# Designing a minibinder against an HPt domain-containing protein

The target is an HPt domain-containing protein from Burkholderiaceae.

Target sequence: MSSLNRRGCEPLDAVTLDLSELREVYGERDLRMLLNIALDEFDCQRLLFEAAFERKQWNPAAHALHRLTGTVAFFVGDERALEPLSRLERALRLHQVALAERAAGQARATLVAFRAAFAAEQREVCNTTEEIDAHRAECRPGSGAARERG

Starting binder: MPERIVRFRRRILGYRVEILKQELPDGRVRVYFTVYDENGEVVSELVLTPEEFREHLRSYPPFRYLSSYYQ

Co-folded model of the target and the binder:
Amino acid sequence: MSSLNRRGCEPLDAVTLDLSELREVYGERDLRMLLNIALDEFDCQRLLFEAAFERKQWNPAAHALHRLTGTVAFFVGDERALEPLSRLERALRLHQVALAERAAGQARATLVAFRAAFAAEQREVCNTTEEIDAHRAECRPGSGAARERG
Amino acid sequence: MPERIVRFRRRILGYRVEILKQELPDGRVRVYFTVYDENGEVVSELVLTPEEFREHLRSYPPFRYLSSYYQ
């Protein structure tokens, strides 16, 4: 897992996902499925948000942003990373248009950062799962060890 | 072998989500999936086998379920 570093730039507001607890309760295979479903949901809701925001449909835009926030919140360990999304959502729900337009830049940057983090984790989990499945396939089923539960 | 407890706890959209995976000494596994509202009241409580937990992921992914509680 690596983040892109820009020469001569201050670190961007990097988004760090916290998958340690999720990995423990779901396992690697189901974590992969969870990430796939989450990324599809994220991409869908992001498109709905952008379309609604461009058409000045503030309540639908806030609704999509609410779903985006909920999706990301499941995977981040620090709720403060969600603040740009929450700030924009609140402004949209209150129809504070000038405030929403000023907040949109940081919210969009945050969504881009989340998307990159999701894709990176999705790739990493898929590679691990594929390695395990490939090894298991090579070890023919008839060679399994006896089951023991202590 | 003592029972093993694995826990996921997160606050999401004003809800508190807890997933507890309990491996009993006899090898059975139970998954407790509980959602509390802002006042601490239980709004969803499921006790699942691992197979049911996996199916729940496919049918009702947690982030989609929780975000449907808009307002």

Every structure and outcome here is a computer prediction, not a laboratory measurement.

## Arginine 9 to tryptophan, arginine 54 to lysine, tyrosine 70 to leucine

Q: The binder's Arg9 grazes target Glu21, Arg54 forms a salt bridge with target Asp30, and Tyr70 rests against target His63, His66 and Arg93. How do these swaps alter recognition?

A: Predicted recognition worsens. Trp9 and Lys54 preserve the old contacts, but Leu70 reaches only target His66. That narrower reach may contribute, though no swap is isolated.

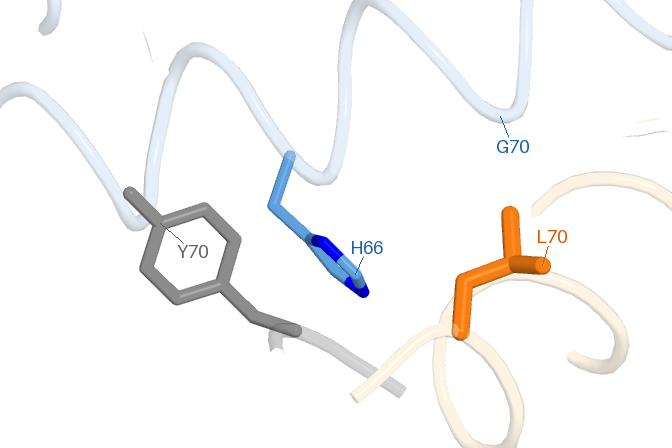
Tyrosine 70 to leucine near target His66 and Gly70, with the old side chain gray, the new one orange and target residues blue. Dashes in these pictures mark polar contacts in a single prediction; the text goes by what most predictions agree on, which may be fewer bonds.

## Valine 6 to phenylalanine, lysine 21 to isoleucine, phenylalanine 53 to tryptophan

Q: Val6 touches target Glu24 and Val25, Lys21 hydrogen-bonds to that valine's backbone, and Phe53 meets target Tyr26. Do these swaps make the binder less effective?

A: Yes, far less effective in the prediction. No reliable binding arrangement emerges, so contacts cannot explain why. Larger rings might crowd this patch.

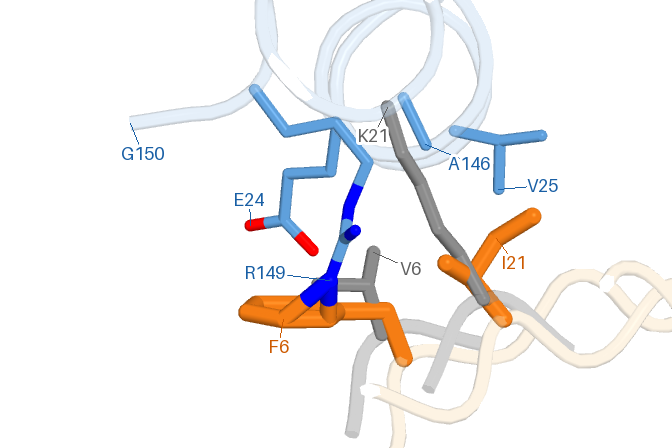
Valine 6 to phenylalanine and lysine 21 to isoleucine, with target Glu24 and Val25.

## Phenylalanine 63 to leucine

Q: Phe63, in the binder's second helix, nestles among target Leu34, Ile37, Ala38, Glu41, Thr71, Phe74 and Phe75. With leucine there, does binding drop?

A: Yes, predicted binding drops. Leu63 touches only target Gly70 and Thr71, probably because it is too small to fill this largely hydrophobic pocket.

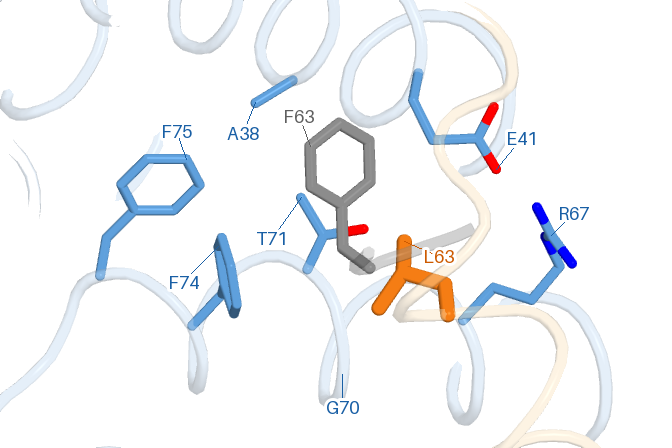
Phenylalanine 63 to leucine, with target Gly70, Thr71, Phe74 and Phe75.

## Isoleucine 12 to leucine, leucine 13 to lysine, phenylalanine 53 to glycine

Q: Ile12 and Leu13 cover the target helix between His66 and Phe74, while Phe53 meets target Tyr26. Should these swaps go into affinity maturation?

A: No; they seem to undermine predicted binding severely. The binder's placement becomes uncertain. Glycine removes a ring and can destabilize a helix, but the other swaps may share the blame.

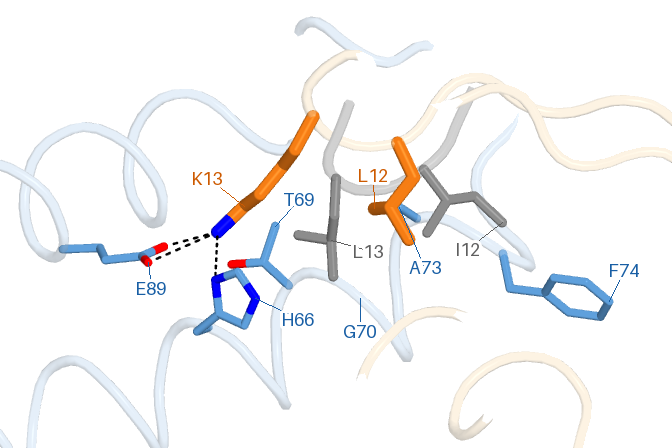
Isoleucine 12 to leucine and leucine 13 to lysine, with target His66, Gly70 and Phe74.

## Arginine 7 to serine, isoleucine 19 to asparagine, phenylalanine 63 to leucine

Q: Arg7 brushes target Glu21 and Val25, Ile19 contacts target Val25 and Tyr26, and Phe63 occupies the pocket. How does recognition change?

A: Predicted recognition worsens sharply, leaving no dependable model of the complex. Leu63 is unfavorable alone, and polar Asn19 beside a hydrophobic patch may compound the loss.

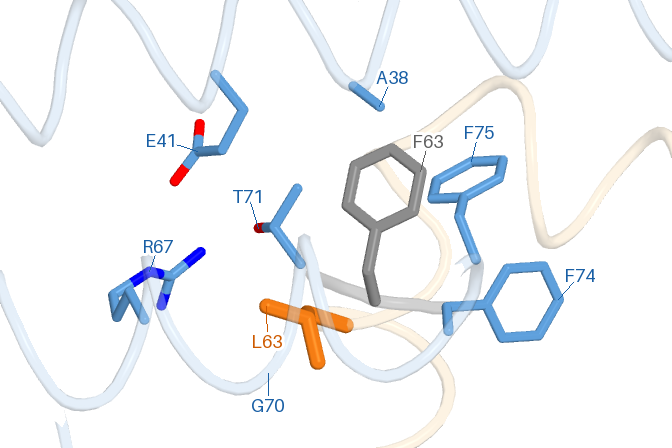
Phenylalanine 63 to leucine, with target Ala38, Thr71 and Phe75.

## Leucine 13 to histidine, phenylalanine 63 to tryptophan, tyrosine 70 to serine

Q: Leu13 lies over target His66, Thr69 and Gly70, Phe63 fills the pocket, and Tyr70 also meets target His66. Do these swaps render the binder less effective?

A: No, it is predicted to be more effective, and this design becomes the running best. His13 hydrogen-bonds to target His66 and Gly70, and Ser70 to target His66. Trp63 keeps most pocket contacts and hydrogen-bonds to target Glu41. Adding polar bonds while keeping the pocket filled plausibly helps, though the credit cannot be divided.

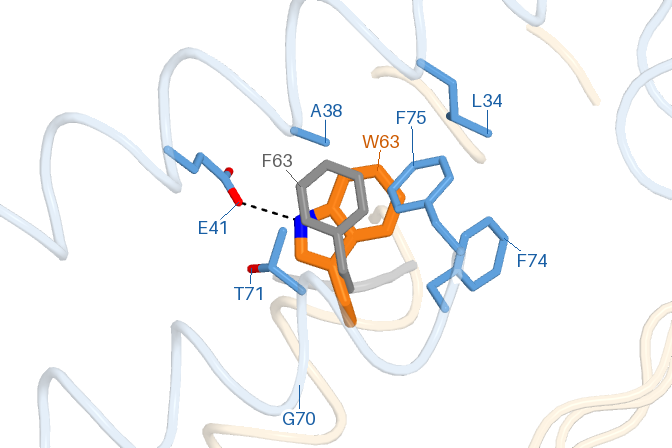
Phenylalanine 63 to tryptophan, with target Leu34, Glu41, Phe74 and Phe75.

## Valine 42 to alanine

Q: Val42 sits in a binder loop without lasting target contact. Does binding drop with alanine?

A: No, predicted binding holds steady, and the swap is not kept. Ala42 also stays clear of the target, which likely explains the indifference.

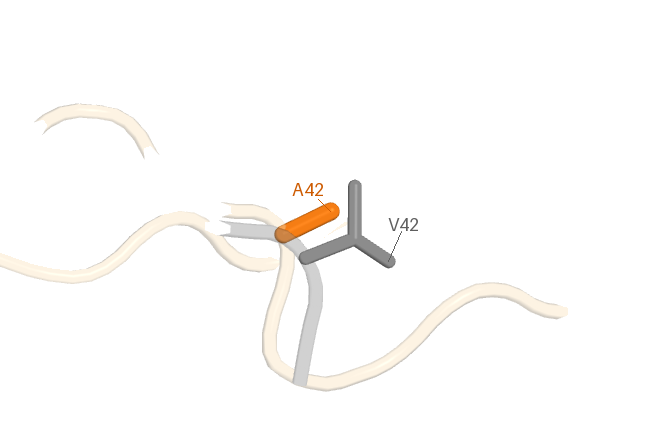
Valine 42 to alanine, with no target residue near enough to show.

## Serine 67 to leucine

Q: The binder's Ser67 touches target Arg67 and makes a backbone hydrogen bond with target His66. Should leucine go into affinity maturation?

A: No; it seems to weaken binding in the model. Leu67 still touches the arginine, but the hydrogen bond disappears, as do binder Gln71's links to target His63 and His66. Extra bulk may disturb this polar cluster.

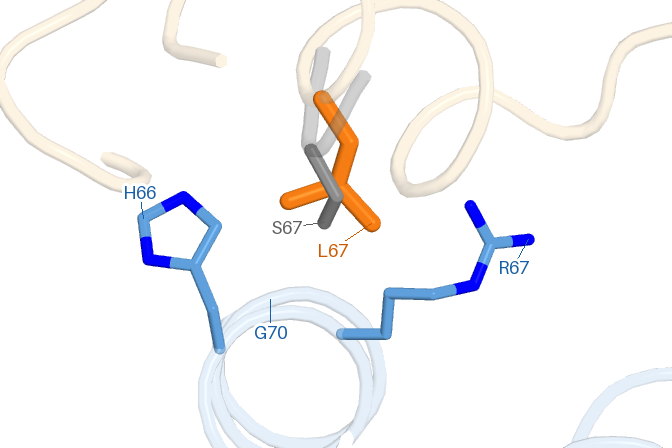
Serine 67 to leucine, with target His66 and Arg67.

## Valine 6 to alanine, lysine 21 to arginine, glutamate 41 to arginine

Q: Val6 contacts target Glu24 and Val25, Lys21 bonds to that valine's backbone, and the binder's own Glu41 lies off the interface. How do these swaps alter recognition?

A: Predicted recognition is essentially unchanged, so the running best stands. Ala6 retains only target Glu24, Arg21 touches target Val25 without the hydrogen bond, and Arg41 stays unengaged. Binder Phe8 gains contact with target Val25, perhaps compensating.

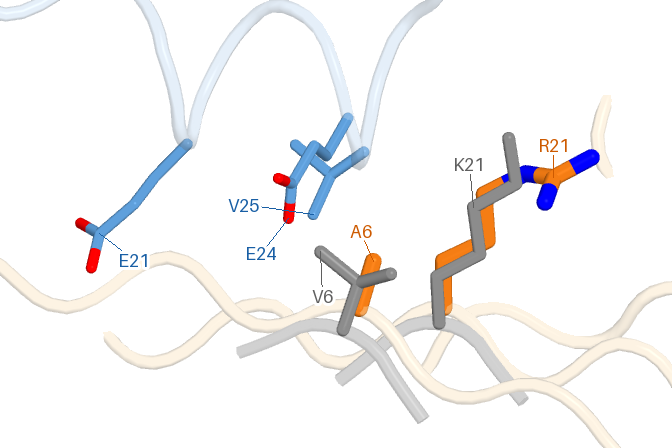
Valine 6 to alanine and lysine 21 to arginine, with target Glu24 and Val25.

## Glutamate 41 to arginine

Q: The binder's Glu41 is a loop residue with no consistent partner on the target. Does reversing its charge alone reduce effectiveness?

A: No; the design is predicted to be about equally effective, and the swap is set aside. Arg41 finds no partner either, so its charge probably matters little.

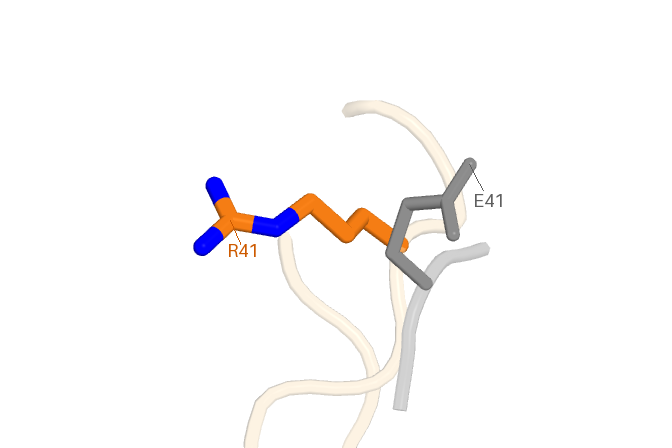
Glutamate 41 to arginine on the binder, with no target residue within drawing range.

## Leucine 20 to lysine, tyrosine 32 to histidine, proline 50 to leucine

Q: Leu20 and Tyr32 sit in binder strands and Pro50 in the first helix, none regularly touching the target. Does binding drop with these swaps?

A: No, predicted binding climbs, giving a new running best. Lys20 and His32 stay off the interface, and Leu50 only skims target Val25. Binder Arg54 gains contact and a backbone hydrogen bond with target Tyr26. The helix may settle differently without proline, but the contacts do not establish a cause.

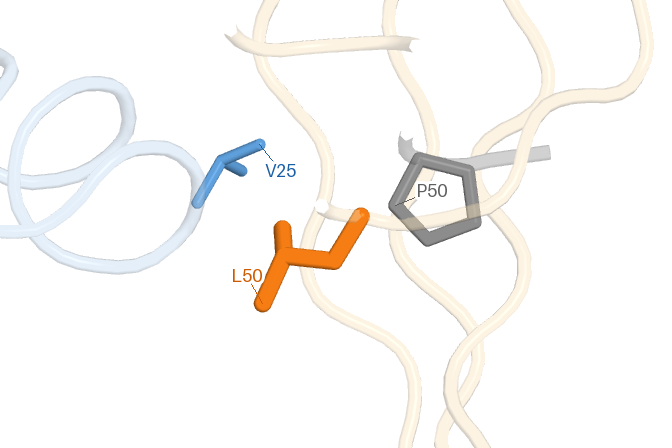
Proline 50 to leucine, with target Val25.

## Leucine 50 to phenylalanine

Q: Leu50 makes only glancing contact with target Val25. Should phenylalanine go into affinity maturation?

A: Yes; it seems to boost predicted binding and joins the running best. Phe50 rests against target Tyr26, suggesting that the aromatic ring reaches a surface leucine misses.

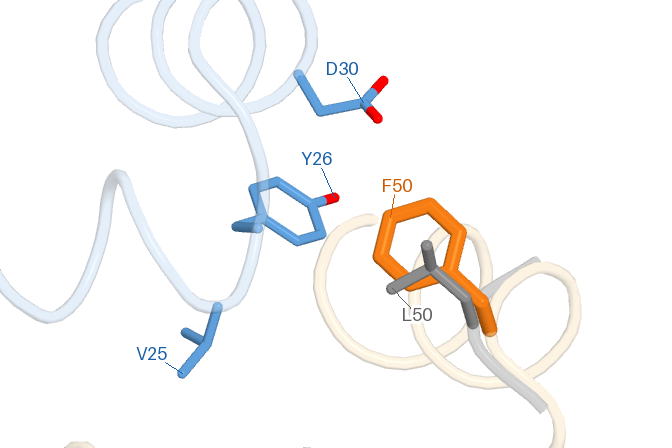
Leucine 50 to phenylalanine, with target Val25, Tyr26 and Asp30.

## Phenylalanine 53 to valine

Q: Phe53 now lies against both Val25 and Tyr26 of the target. How does valine alter recognition?

A: Recognition worsens in the prediction. Val53 keeps only the tyrosine contact, and binder Arg54 loses its hydrogen bond there. Valine is probably too short to cover the patch, and it suits helices less well.

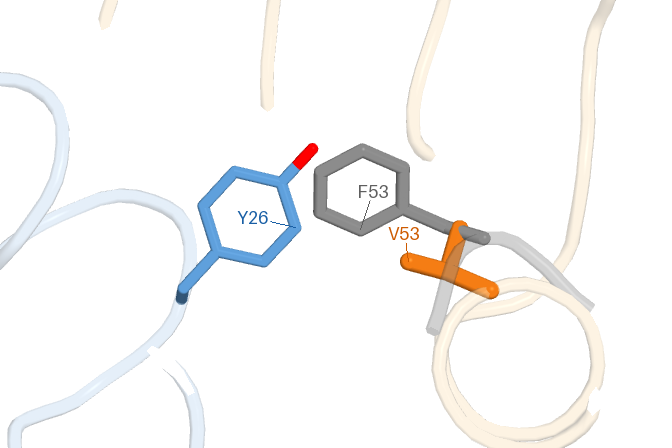
Phenylalanine 53 to valine, with target Tyr26.

## Valine 6 to serine, arginine 10 to glutamate, isoleucine 12 to valine

Q: Val6 touches target Glu24 and Val25, and Ile12 target Gly70 and Phe74. Arg10 pairs with target Asp18 and bonds to the target backbone at Asp18, Phe74 and Val76. Do these swaps make the binder less effective?

A: Yes, it is predicted to be much less effective. Ser6 hydrogen-bonds to target Glu24, but Val12 reaches only target Ala73, and Glu10 loses the salt bridge and hydrogen bonds. Losing arginine's network is a likely cause, though not an isolated one.

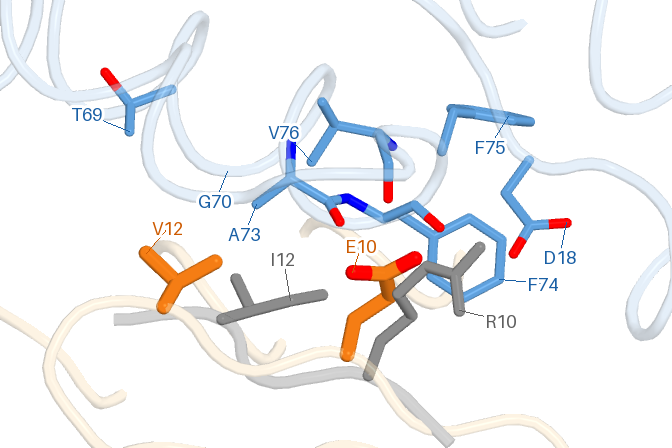
Arginine 10 to glutamate and isoleucine 12 to valine, with target Asp18, Ala73, Phe74 and Val76.

## Arginine 9 to serine, threonine 34 to valine, tryptophan 63 to phenylalanine

Q: The binder's Arg9 and Thr34 have no persistent target contacts, while Trp63 fills the pocket and bonds to target Glu41. Does binding drop with these swaps?

A: Yes, predicted binding drops steeply. Ser9 grazes target Glu21, and Val34 stays unengaged. Phe63 occupies the pocket without the hydrogen bond, and binder Phe50 loses target Tyr26. These losses may matter, but tryptophan's own contribution remains unresolved.

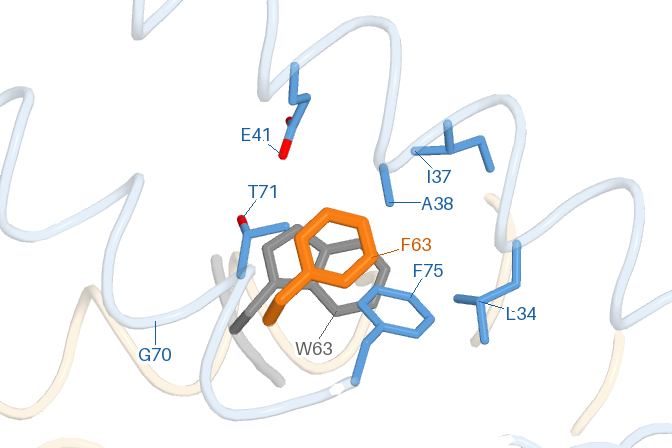
Tryptophan 63 to phenylalanine, with target Leu34, Ile37, Glu41 and Phe75.

## Valine 6 to arginine

Q: Val6, on the binder's first strand, leans on target Glu24 and Val25. Should arginine go into affinity maturation?

A: Optional; predicted binding seems unaffected, and the running best keeps valine. Arg6 forms a salt bridge with target Glu24 but gives up target Val25, while binder Lys21 loses its bond to that glutamate's backbone. Gains and losses may cancel.

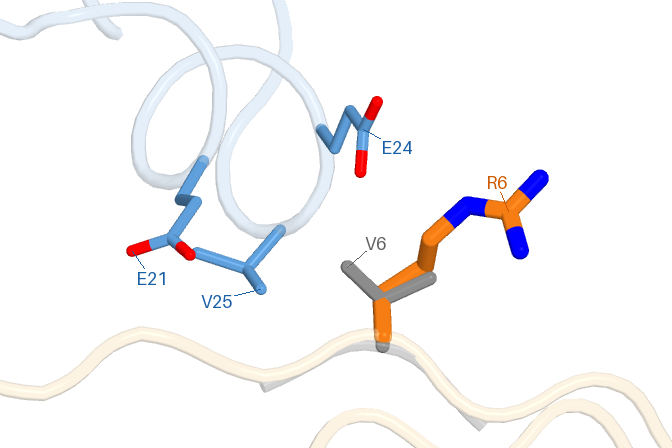
Valine 6 to arginine, with target Glu21, Glu24 and Val25.

## Arginine 10 to serine, lysine 21 to leucine, serine 67 to histidine

Q: Arg10 links target Asp18, Phe74 and Val76, Lys21 bonds to the backbone of target Glu24, and Ser67 bonds with target His66. How do these swaps alter recognition?

A: Predicted recognition worsens greatly, and the binder shifts position. Ser10 merely brushes target Ala73, Leu21 touches target Val25 without a hydrogen bond, and His67 bonds to target Arg67 instead. Losing Arg10's network is again a plausible cause, among several.

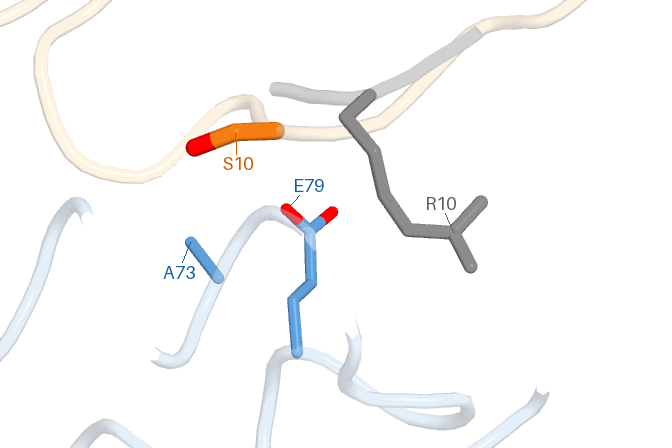
Arginine 10 to serine, with target Ala73 and Glu79.

## The final design

The best design overall is the one that introduces Phe50. It also carries His13, Lys20, His32, Trp63 and Ser70, and is predicted to bind far better than the start, with a confidently modelled interface.

Final binder: MPERIVRFRRRIHGYRVEIKKQELPDGRVRVHFTVYDENGEVVSELVLTFEEFREHLRSYPPWRYLSSYSQ

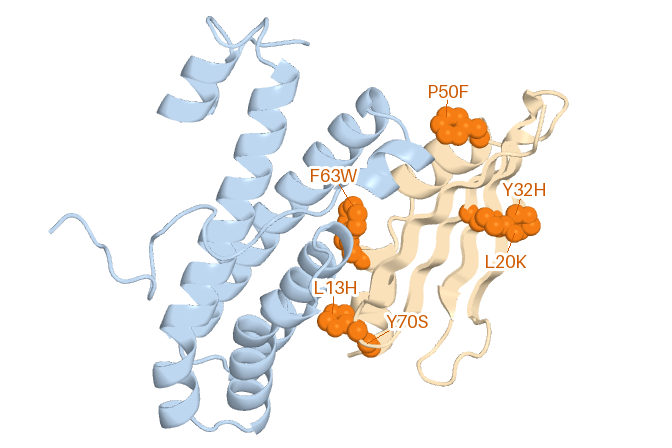
The final complex, with the target pale blue, the binder pale orange and side chains that differ from the start as orange spheres.

## What this target wants from a binder

The predictions favor a large aromatic at binder position 63, filling the pocket lined by target Leu34, Ala38, Thr71, Phe74 and Phe75. Tryptophan can also hydrogen-bond to target Glu41. They likewise favor phenylalanines at binder positions 50 and 53 against target Tyr26. Binder Phe8, Ile12 and Leu57 extend the hydrophobic surface, though none is tested alone.

Around this core, the favored design offers polar partners. Binder His13, Ser67 and Ser70 hydrogen-bond with target His66, while binder Arg10, Arg11, Arg54 and Arg64 pair with target Asp18, Glu79, Asp30 and Glu41, respectively. Binder positions 6, 41 and 42 tolerate some change without predicted gain.

The predictions argue against smaller aliphatic side chains at binder positions 53 and 63, and against leucine at 67. They also suggest keeping Arg10, although that evidence comes only from combined swaps.